# Reshaping a nanobody interface against Imm1

A glutamate sits in a loop of Imm1, an immunity protein from Actinomycetes, placing a negative charge in a site built mostly from helices. This site is the target of the nanobody (VHH) examined here.

Target sequence: MEASYKHGAGVRLLRGDDDIDSFLAELLGAGPDYRSATIYAVDEAAAEDPSHELVIGVDEATALGAVRYAGDDGEWFSKGEKINPDGVRFTYYGTAHEYPADSEVPLDVVRQALRELLANEGKRPECVTWQAAGD

Starting nanobody: QVQLVESGGGVVQPGRSLRLSCAASGFSDIKLINGWYRQAPGKQRELVARIIVPGGDINYADSVKGRFTISRDNSKNTMYLQMNSLKPEDTAVYYCAAIGVTSSDGLGLYWGQGTQVTVSS

Backbone model:
Amino acid sequence: MEASYKHGAGVRLLRGDDDIDSFLAELLGAGPDYRSATIYAVDEAAAEDPSHELVIGVDEATALGAVRYAGDDGEWFSKGEKINPDGVRFTYYGTAHEYPADSEVPLDVVRQALRELLANEGKRPECVTWQAAGD
Amino acid sequence: QVQLVESGGGVVQPGRSLRLSCAASGFSDIKLINGWYRQAPGKQRELVARIIVPGGDINYADSVKGRFTISRDNSKNTMYLQMNSLKPEDTAVYYCAAIGVTSSDGLGLYWGQGTQVTVSS
């Protein structure tokens, strides 16, 4: 599984729980310009580009995050229990990206989403409550 | 279970020093982000100092730079906040915090109960 969040850091290979936890700790500590990562569950021997993309956002101060999935069945955002009145934004390479105001979920939901993406070879994680993007 | 226990708070005169301690237990094998936060009456909780465990980078709030020092003793699984040149505006409840993985709760943010620091004449 391949993860990217920072210029010059290259692609990180995540092969199991220990790699996932180490990556999340690194992302959480990377500073205000690097709060988001792009994830692909790819086999490097595969001849085809991935048909899916997972984007995660994390916030160390609140222990919340959010997830965006794009794949064969459309585009989806996580759906949390609360509306954030200030909106939800995660900085990716220094640029803030907007998420639905009700998209925040516990960090452990983000962690489990990565574990399921790896285990199920890029299928949309079932541990997340999803809402359709758009409209 | 997970515990963060603060100690070292108290009442001191302006210009004096205090050293806060935070002892952590109950975490699994994880990468931790450790920090000190404070909350004054009627205000939101704010970051005071943070250690980022991979790499060891340290972030301080501007209001405490040069006066406070965060440190860690890995042999004791303990984090410290040395507070020098204390001012009345440093009066708050001080919390230690950690992000970590537990066998029962997965990845989460964990707080101590807080220790009161009061700086007054």

Every structure and outcome described here is computed, and none is measured. Numbering is sequential along each chain and follows no antibody scheme.

At the start, the binder's R50, in CDR2, forms a salt bridge with that glutamate, E60. Binder I33 in CDR1 rests on target L28, and binder I52 in CDR2 on target G29. From CDR3, I99, V101 and L109 meet the target's E60, R111 and A63, respectively, while binder L107 lies against the target's own L107, D108 and R111. Each mutant is made from and compared with the baseline, the best design so far.

## 1. Position 101

Substituting V to H at position 101 makes the modelled interface deteriorate. The valine leans on target R111, whereas the histidine mutant cannot be placed reliably. A larger, polar ring may fit poorly beside the arginine.

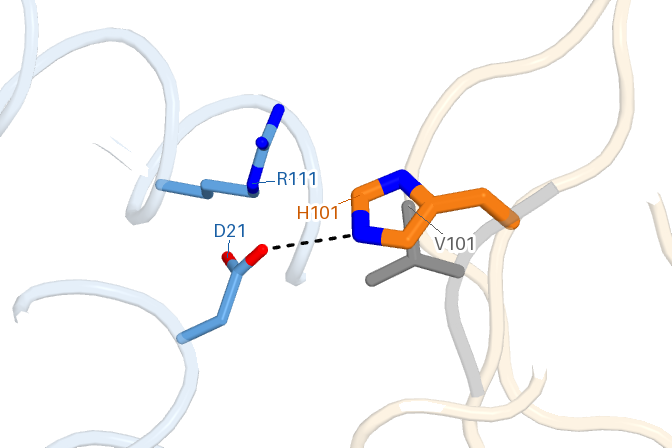
V to H at position 101, with the old side chain gray, the new one orange and target D21 and R111 blue. In every panel, a dashed line is a polar contact in that particular model; the discussion ignores those that don't recur across predictions.

## 2. Positions 31, 33, 101 and 109

This mutant combines K to N at position 31, I to H at 33, V to E at 101 and L to T at 109. The calculation disfavors it. Polar groups replace the hydrophobic side chains on target L28, R111 and A63, which may explain why no dependable pose emerges, though no single substitution can be blamed.

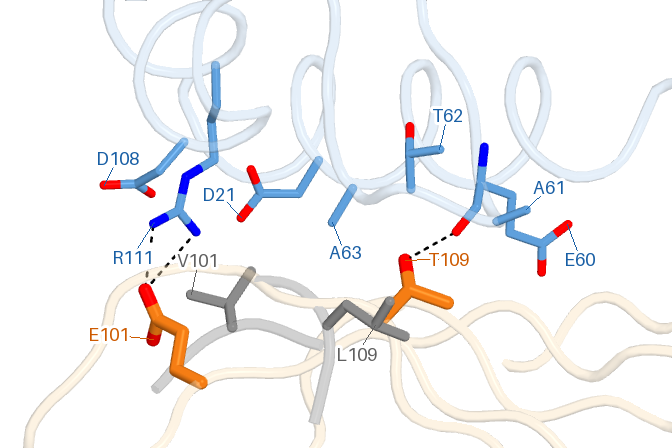
L to T at position 109 and V to E at 101, with target residues including E60, A63 and R111.

## 3. Positions 52, 105, 106 and 107

With I to M at position 52, D to I at 105, G to K at 106 and L to F at 107, the modelled interface deteriorates. Originally, binder I52 touches target G29, and the three CDR3 residues lie by target D108. The new arrangement is uncertain, and the individual effects cannot be separated.

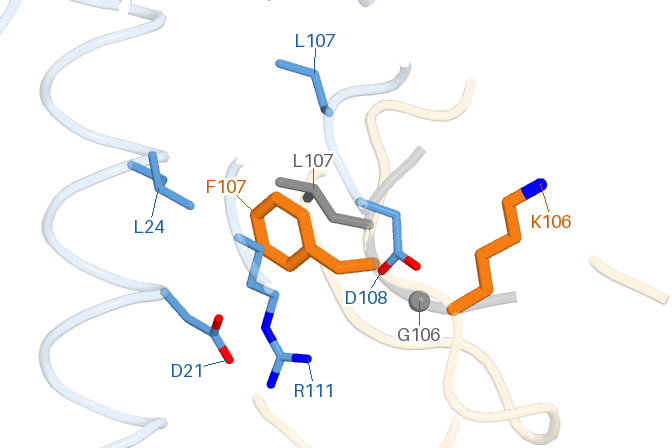
L to F at position 107 and G to K at 106, near target L107, D108 and R111.

## 4. Position 107

L to W at position 107 is disfavored. The leucine nestles against target L107, D108 and R111, and its backbone hydrogen-bonds to D108. Tryptophan yields no trustworthy pose, suggesting that this helical surface suits leucine's particular shape.

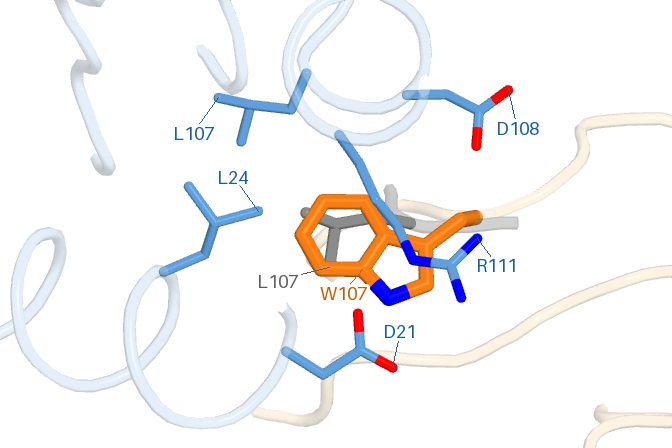
L to W at position 107, beside target L107, D108 and R111.

## 5. Position 107

The modelled interface also deteriorates with L to H at position 107. Leucine's packing on the target helix gives way to an unresolved placement. Histidine is much smaller than tryptophan, so bulk alone is an unlikely explanation.

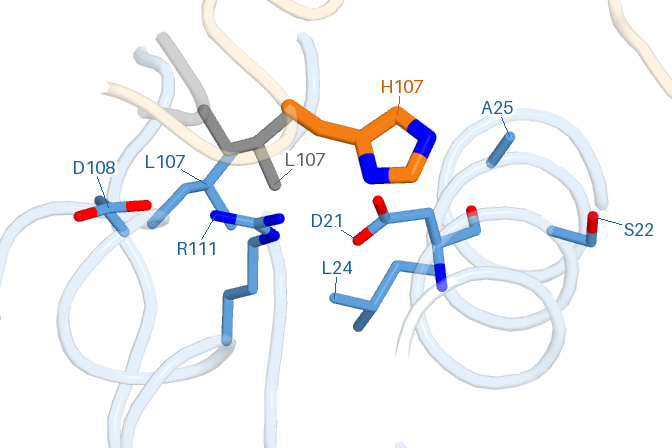
L to H at position 107, overlaid on the baseline pose near target L107, D108 and R111.

## 6. Positions 31, 99, 101 and 107

K to N at position 31, I to R at 99, V to Y at 101 and L to Y at 107 are disfavored together. Binder I99 lies against target E60, so an arginine might seem attractive there. The prediction is too uncertain to show a salt bridge, and the accompanying substitutions could mask any benefit.

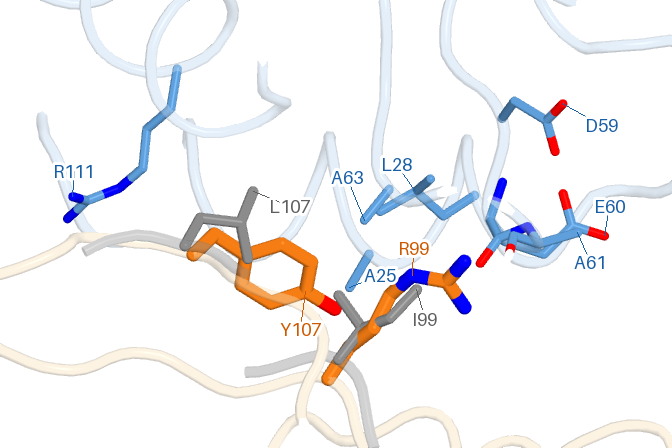
L to Y at position 107 and I to R at 99, overlaid on the baseline pose near target L28, E60 and R111.

## 7. Position 101

V to A at position 101 leaves the modelled interface about as good as before. Alanine only grazes target R111, but binder R50 gains a hydrogen bond to the backbone of target G29, and binder P54 settles on target A25. These shifts may offset one another. The baseline keeps its valine.

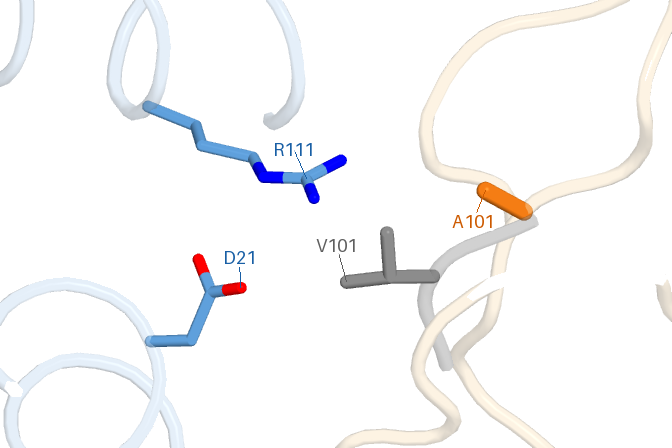
V to A at position 101, with target D21 and R111.

## 8. Positions 33, 99, 105 and 109

Combining I to L at position 33, I to N at 99, D to Y at 105 and L to M at 109 makes the modelled interface deteriorate. The original residues touch target L28, E60, D108 (lightly) and A63. Without a credible new pose, the contacts cannot identify the cause.

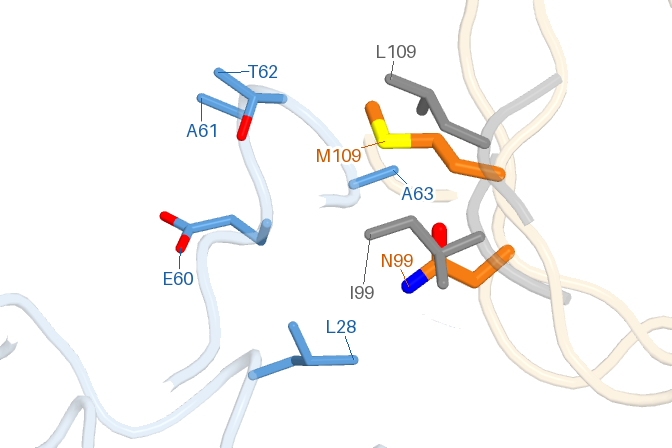
L to M at position 109 and I to N at 99, overlaid on the baseline pose near target L28, E60 and A63.

## 9. Positions 33, 52, 101 and 109

Next come I to F at position 33, I to L at 52, V to Y at 101 and L to W at 109, a set the calculation disfavors. Aromatic rings replace the aliphatic groups on target L28, R111 and A63, and the binder's placement becomes unclear. Crowding is one possible reason.

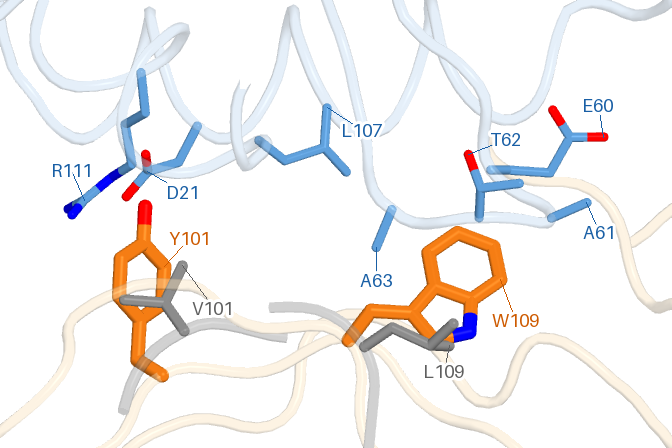
L to W at position 109 and V to Y at 101, overlaid on the baseline pose near target E60, A63 and R111.

## 10. Position 109

On its own, L to Y at position 109 is disfavored. Leucine covers A63 on a target strand, while the tyrosine mutant finds no convincing fit. A rigid ring may adapt to this spot less easily than an open chain.

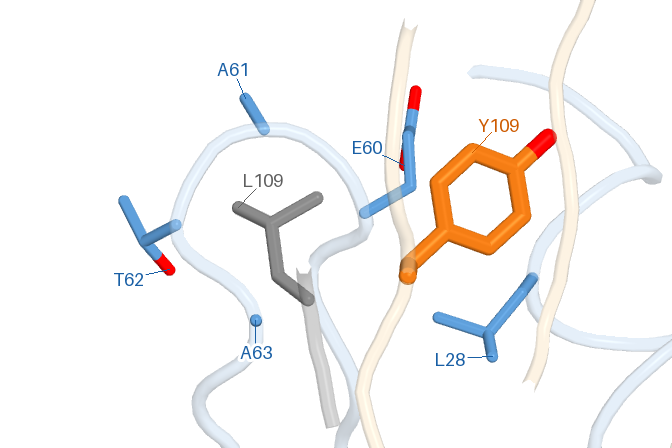
L to Y at position 109, near target E60, A61 and A63.

## 11. Position 107

After L to K at position 107, the modelled interface deteriorates. Lysine could in principle pair with target D108, but no reliable pose supports this. It probably sacrifices leucine's hydrophobic fit while bringing positive charge near target R111.

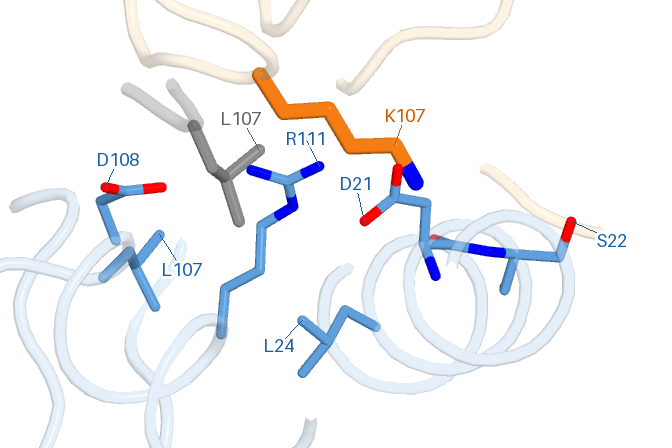
L to K at position 107, overlaid on the baseline pose near target L107, D108 and R111.

## 12. Position 107

L to Y at position 107, this time alone, is disfavored by the calculation. Once more, the complex is poorly defined without leucine on the target helix. Taken with tryptophan, histidine and lysine, this suggests a preference for a branched aliphatic side chain.

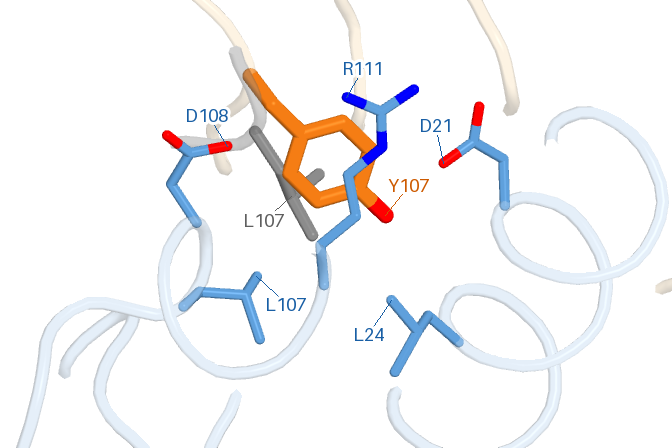
L to Y at position 107, beside target L107, D108 and R111.

## 13. Position 50

With R to A at position 50, the modelled interface deteriorates. Alanine cannot form arginine's salt bridge with target E60, and the binder has no settled orientation, so the charge pair likely acts as an anchor. The starting design is still the baseline.

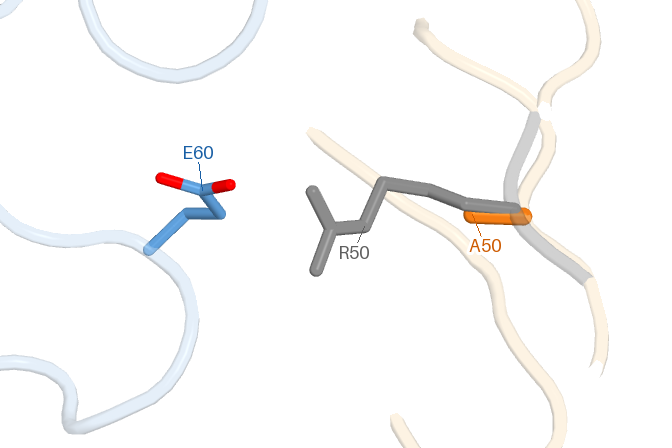
R to A at position 50, overlaid on the baseline pose with target E60.

## 14. Position 30

I to S at position 30, in CDR1, improves the modelled interface. Neither residue contacts the target consistently, although binder P54 now rests on target A25. The contacts offer no direct explanation, but a small polar residue may let CDR1 settle differently. This mutant becomes the baseline.

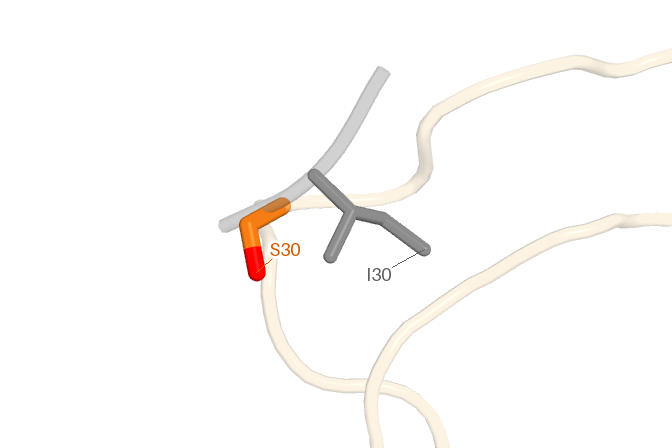
I to S at position 30, with no target residue near enough to draw.

## 15. Position 106

G to K at position 106 improves the modelled interface greatly. Glycine only brushes target D108, whereas lysine packs against it. Binder D105 also gains salt bridges with target R111 and R115, and binder S30 hydrogen-bonds to target D21.

Lysine's long, positively charged side chain plausibly suits the acidic D108 and helps turn CDR3 toward the arginines. The same substitution appears in disfavored mutant 3, on the earlier baseline and alongside the loss of binder L107, so a group's outcome need not apply to each member. K106 joins the baseline.

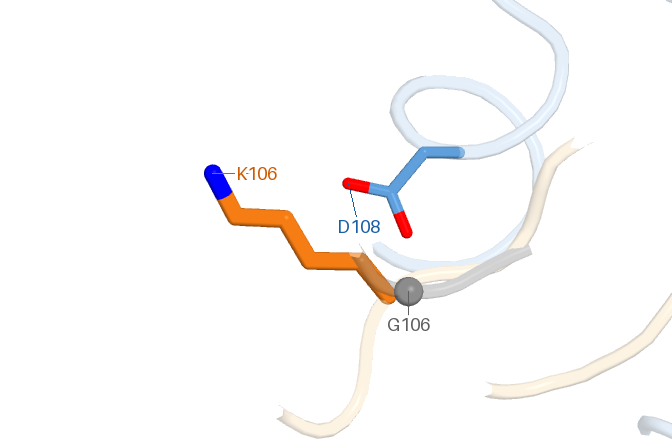
G to K at position 106, with target D108.

## 16. Position 55

G to S at position 55, in CDR2, makes no appreciable difference to the calculation. Neither residue has a lasting contact with the target, which fits a neutral result. The baseline is unchanged.

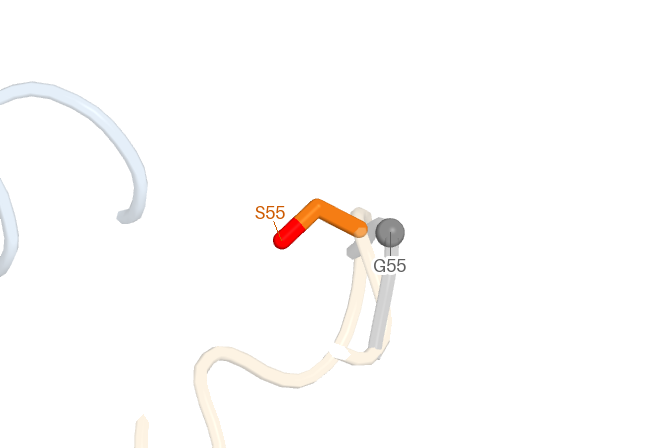
G to S at position 55, with no target residue within drawing range.

## 17. Positions 34, 55, 57 and 109

Together, N to M at position 34, G to S at 55, D to T at 57 and L to K at 109 are favored. Lysine preserves leucine's packing on target A63 and adds a hydrogen bond to the backbone of target E60, as suits a hydrocarbon stem with a polar tip. The other three positions do not steadily engage the target before or after. K109 is therefore a plausible contributor, but no mutant isolates it. All four substitutions are carried forward.

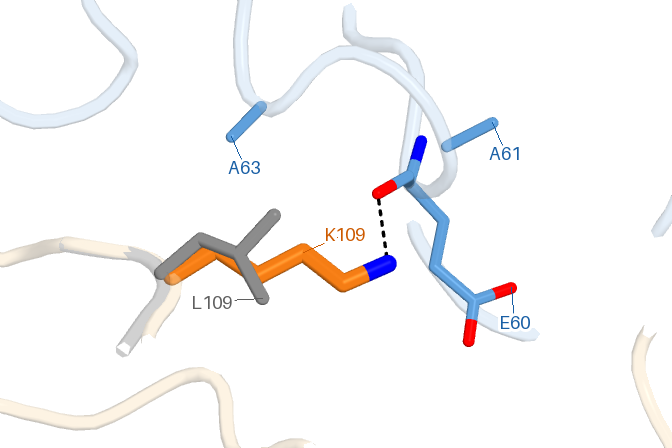
L to K at position 109, with target E60, A61 and A63.

## 18. Position 32

L to I at position 32, in CDR1, makes the modelled interface deteriorate. Leucine reaches target D21, L24 and A25, while isoleucine loses L24. Binder S30 also loses its hydrogen bond to target D21, and binder I99 its contact with target L28. Branching closer to the backbone probably alters the side chain's reach and unsettles its neighbours. The baseline retains leucine.

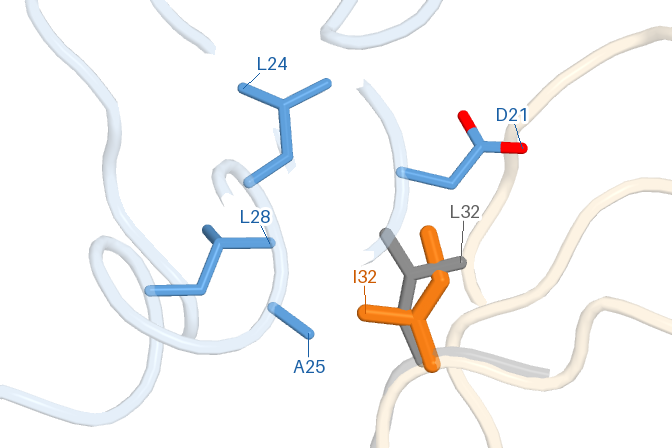
L to I at position 32, with target D21, L24, A25 and L28.

## What the predictions favor

The best design overall is mutant 17, which the calculation favors over the start by a wide margin and models with confidence. It carries the new residues S30, M34, S55, T57, K106 and K109.

Final sequence: QVQLVESGGGVVQPGRSLRLSCAASGFSDSKLIMGWYRQAPGKQRELVARIIVPSGTINYADSVKGRFTISRDNSKNTMYLQMNSLKPEDTAVYYCAAIGVTSSDKLGKYWGQGTQVTVSS

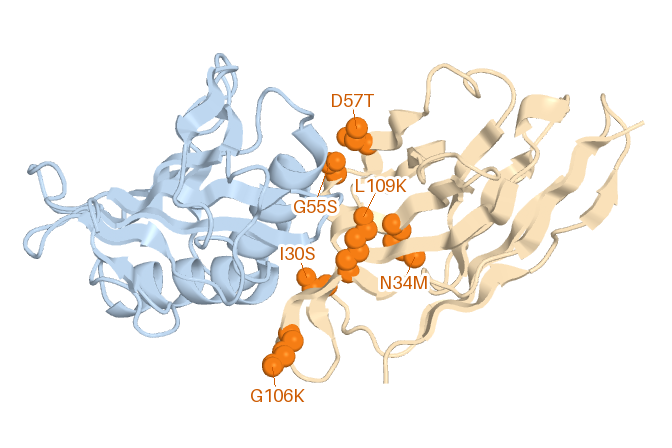
The final complex, with the target pale blue, the binder pale orange and side chains that differ from the start as orange spheres.

Along the target helix bearing D108, R111 and R115, the predictions favor a binder with leucine at 107, flanked by complementary charges: lysine at 106 against D108 and aspartate at 105 facing the arginines. A small nonpolar residue, valine or alanine, suits position 101.

Around target E60 and A63, they favor arginine at binder position 50 for the salt bridge, with isoleucine retained at 99. Position 109 appears to suit a non-aromatic chain that covers A63, with lysine also reaching the backbone of E60.

On the target stretch from D21 to G29, they favor leucine at binder position 32 and serine at 30, supported by packing from binder I33, I52 and P54.

The calculations argue against rings or lysine at binder position 107, histidine at 101, tyrosine at 109, alanine at 50, and even the seemingly conservative isoleucine at 32.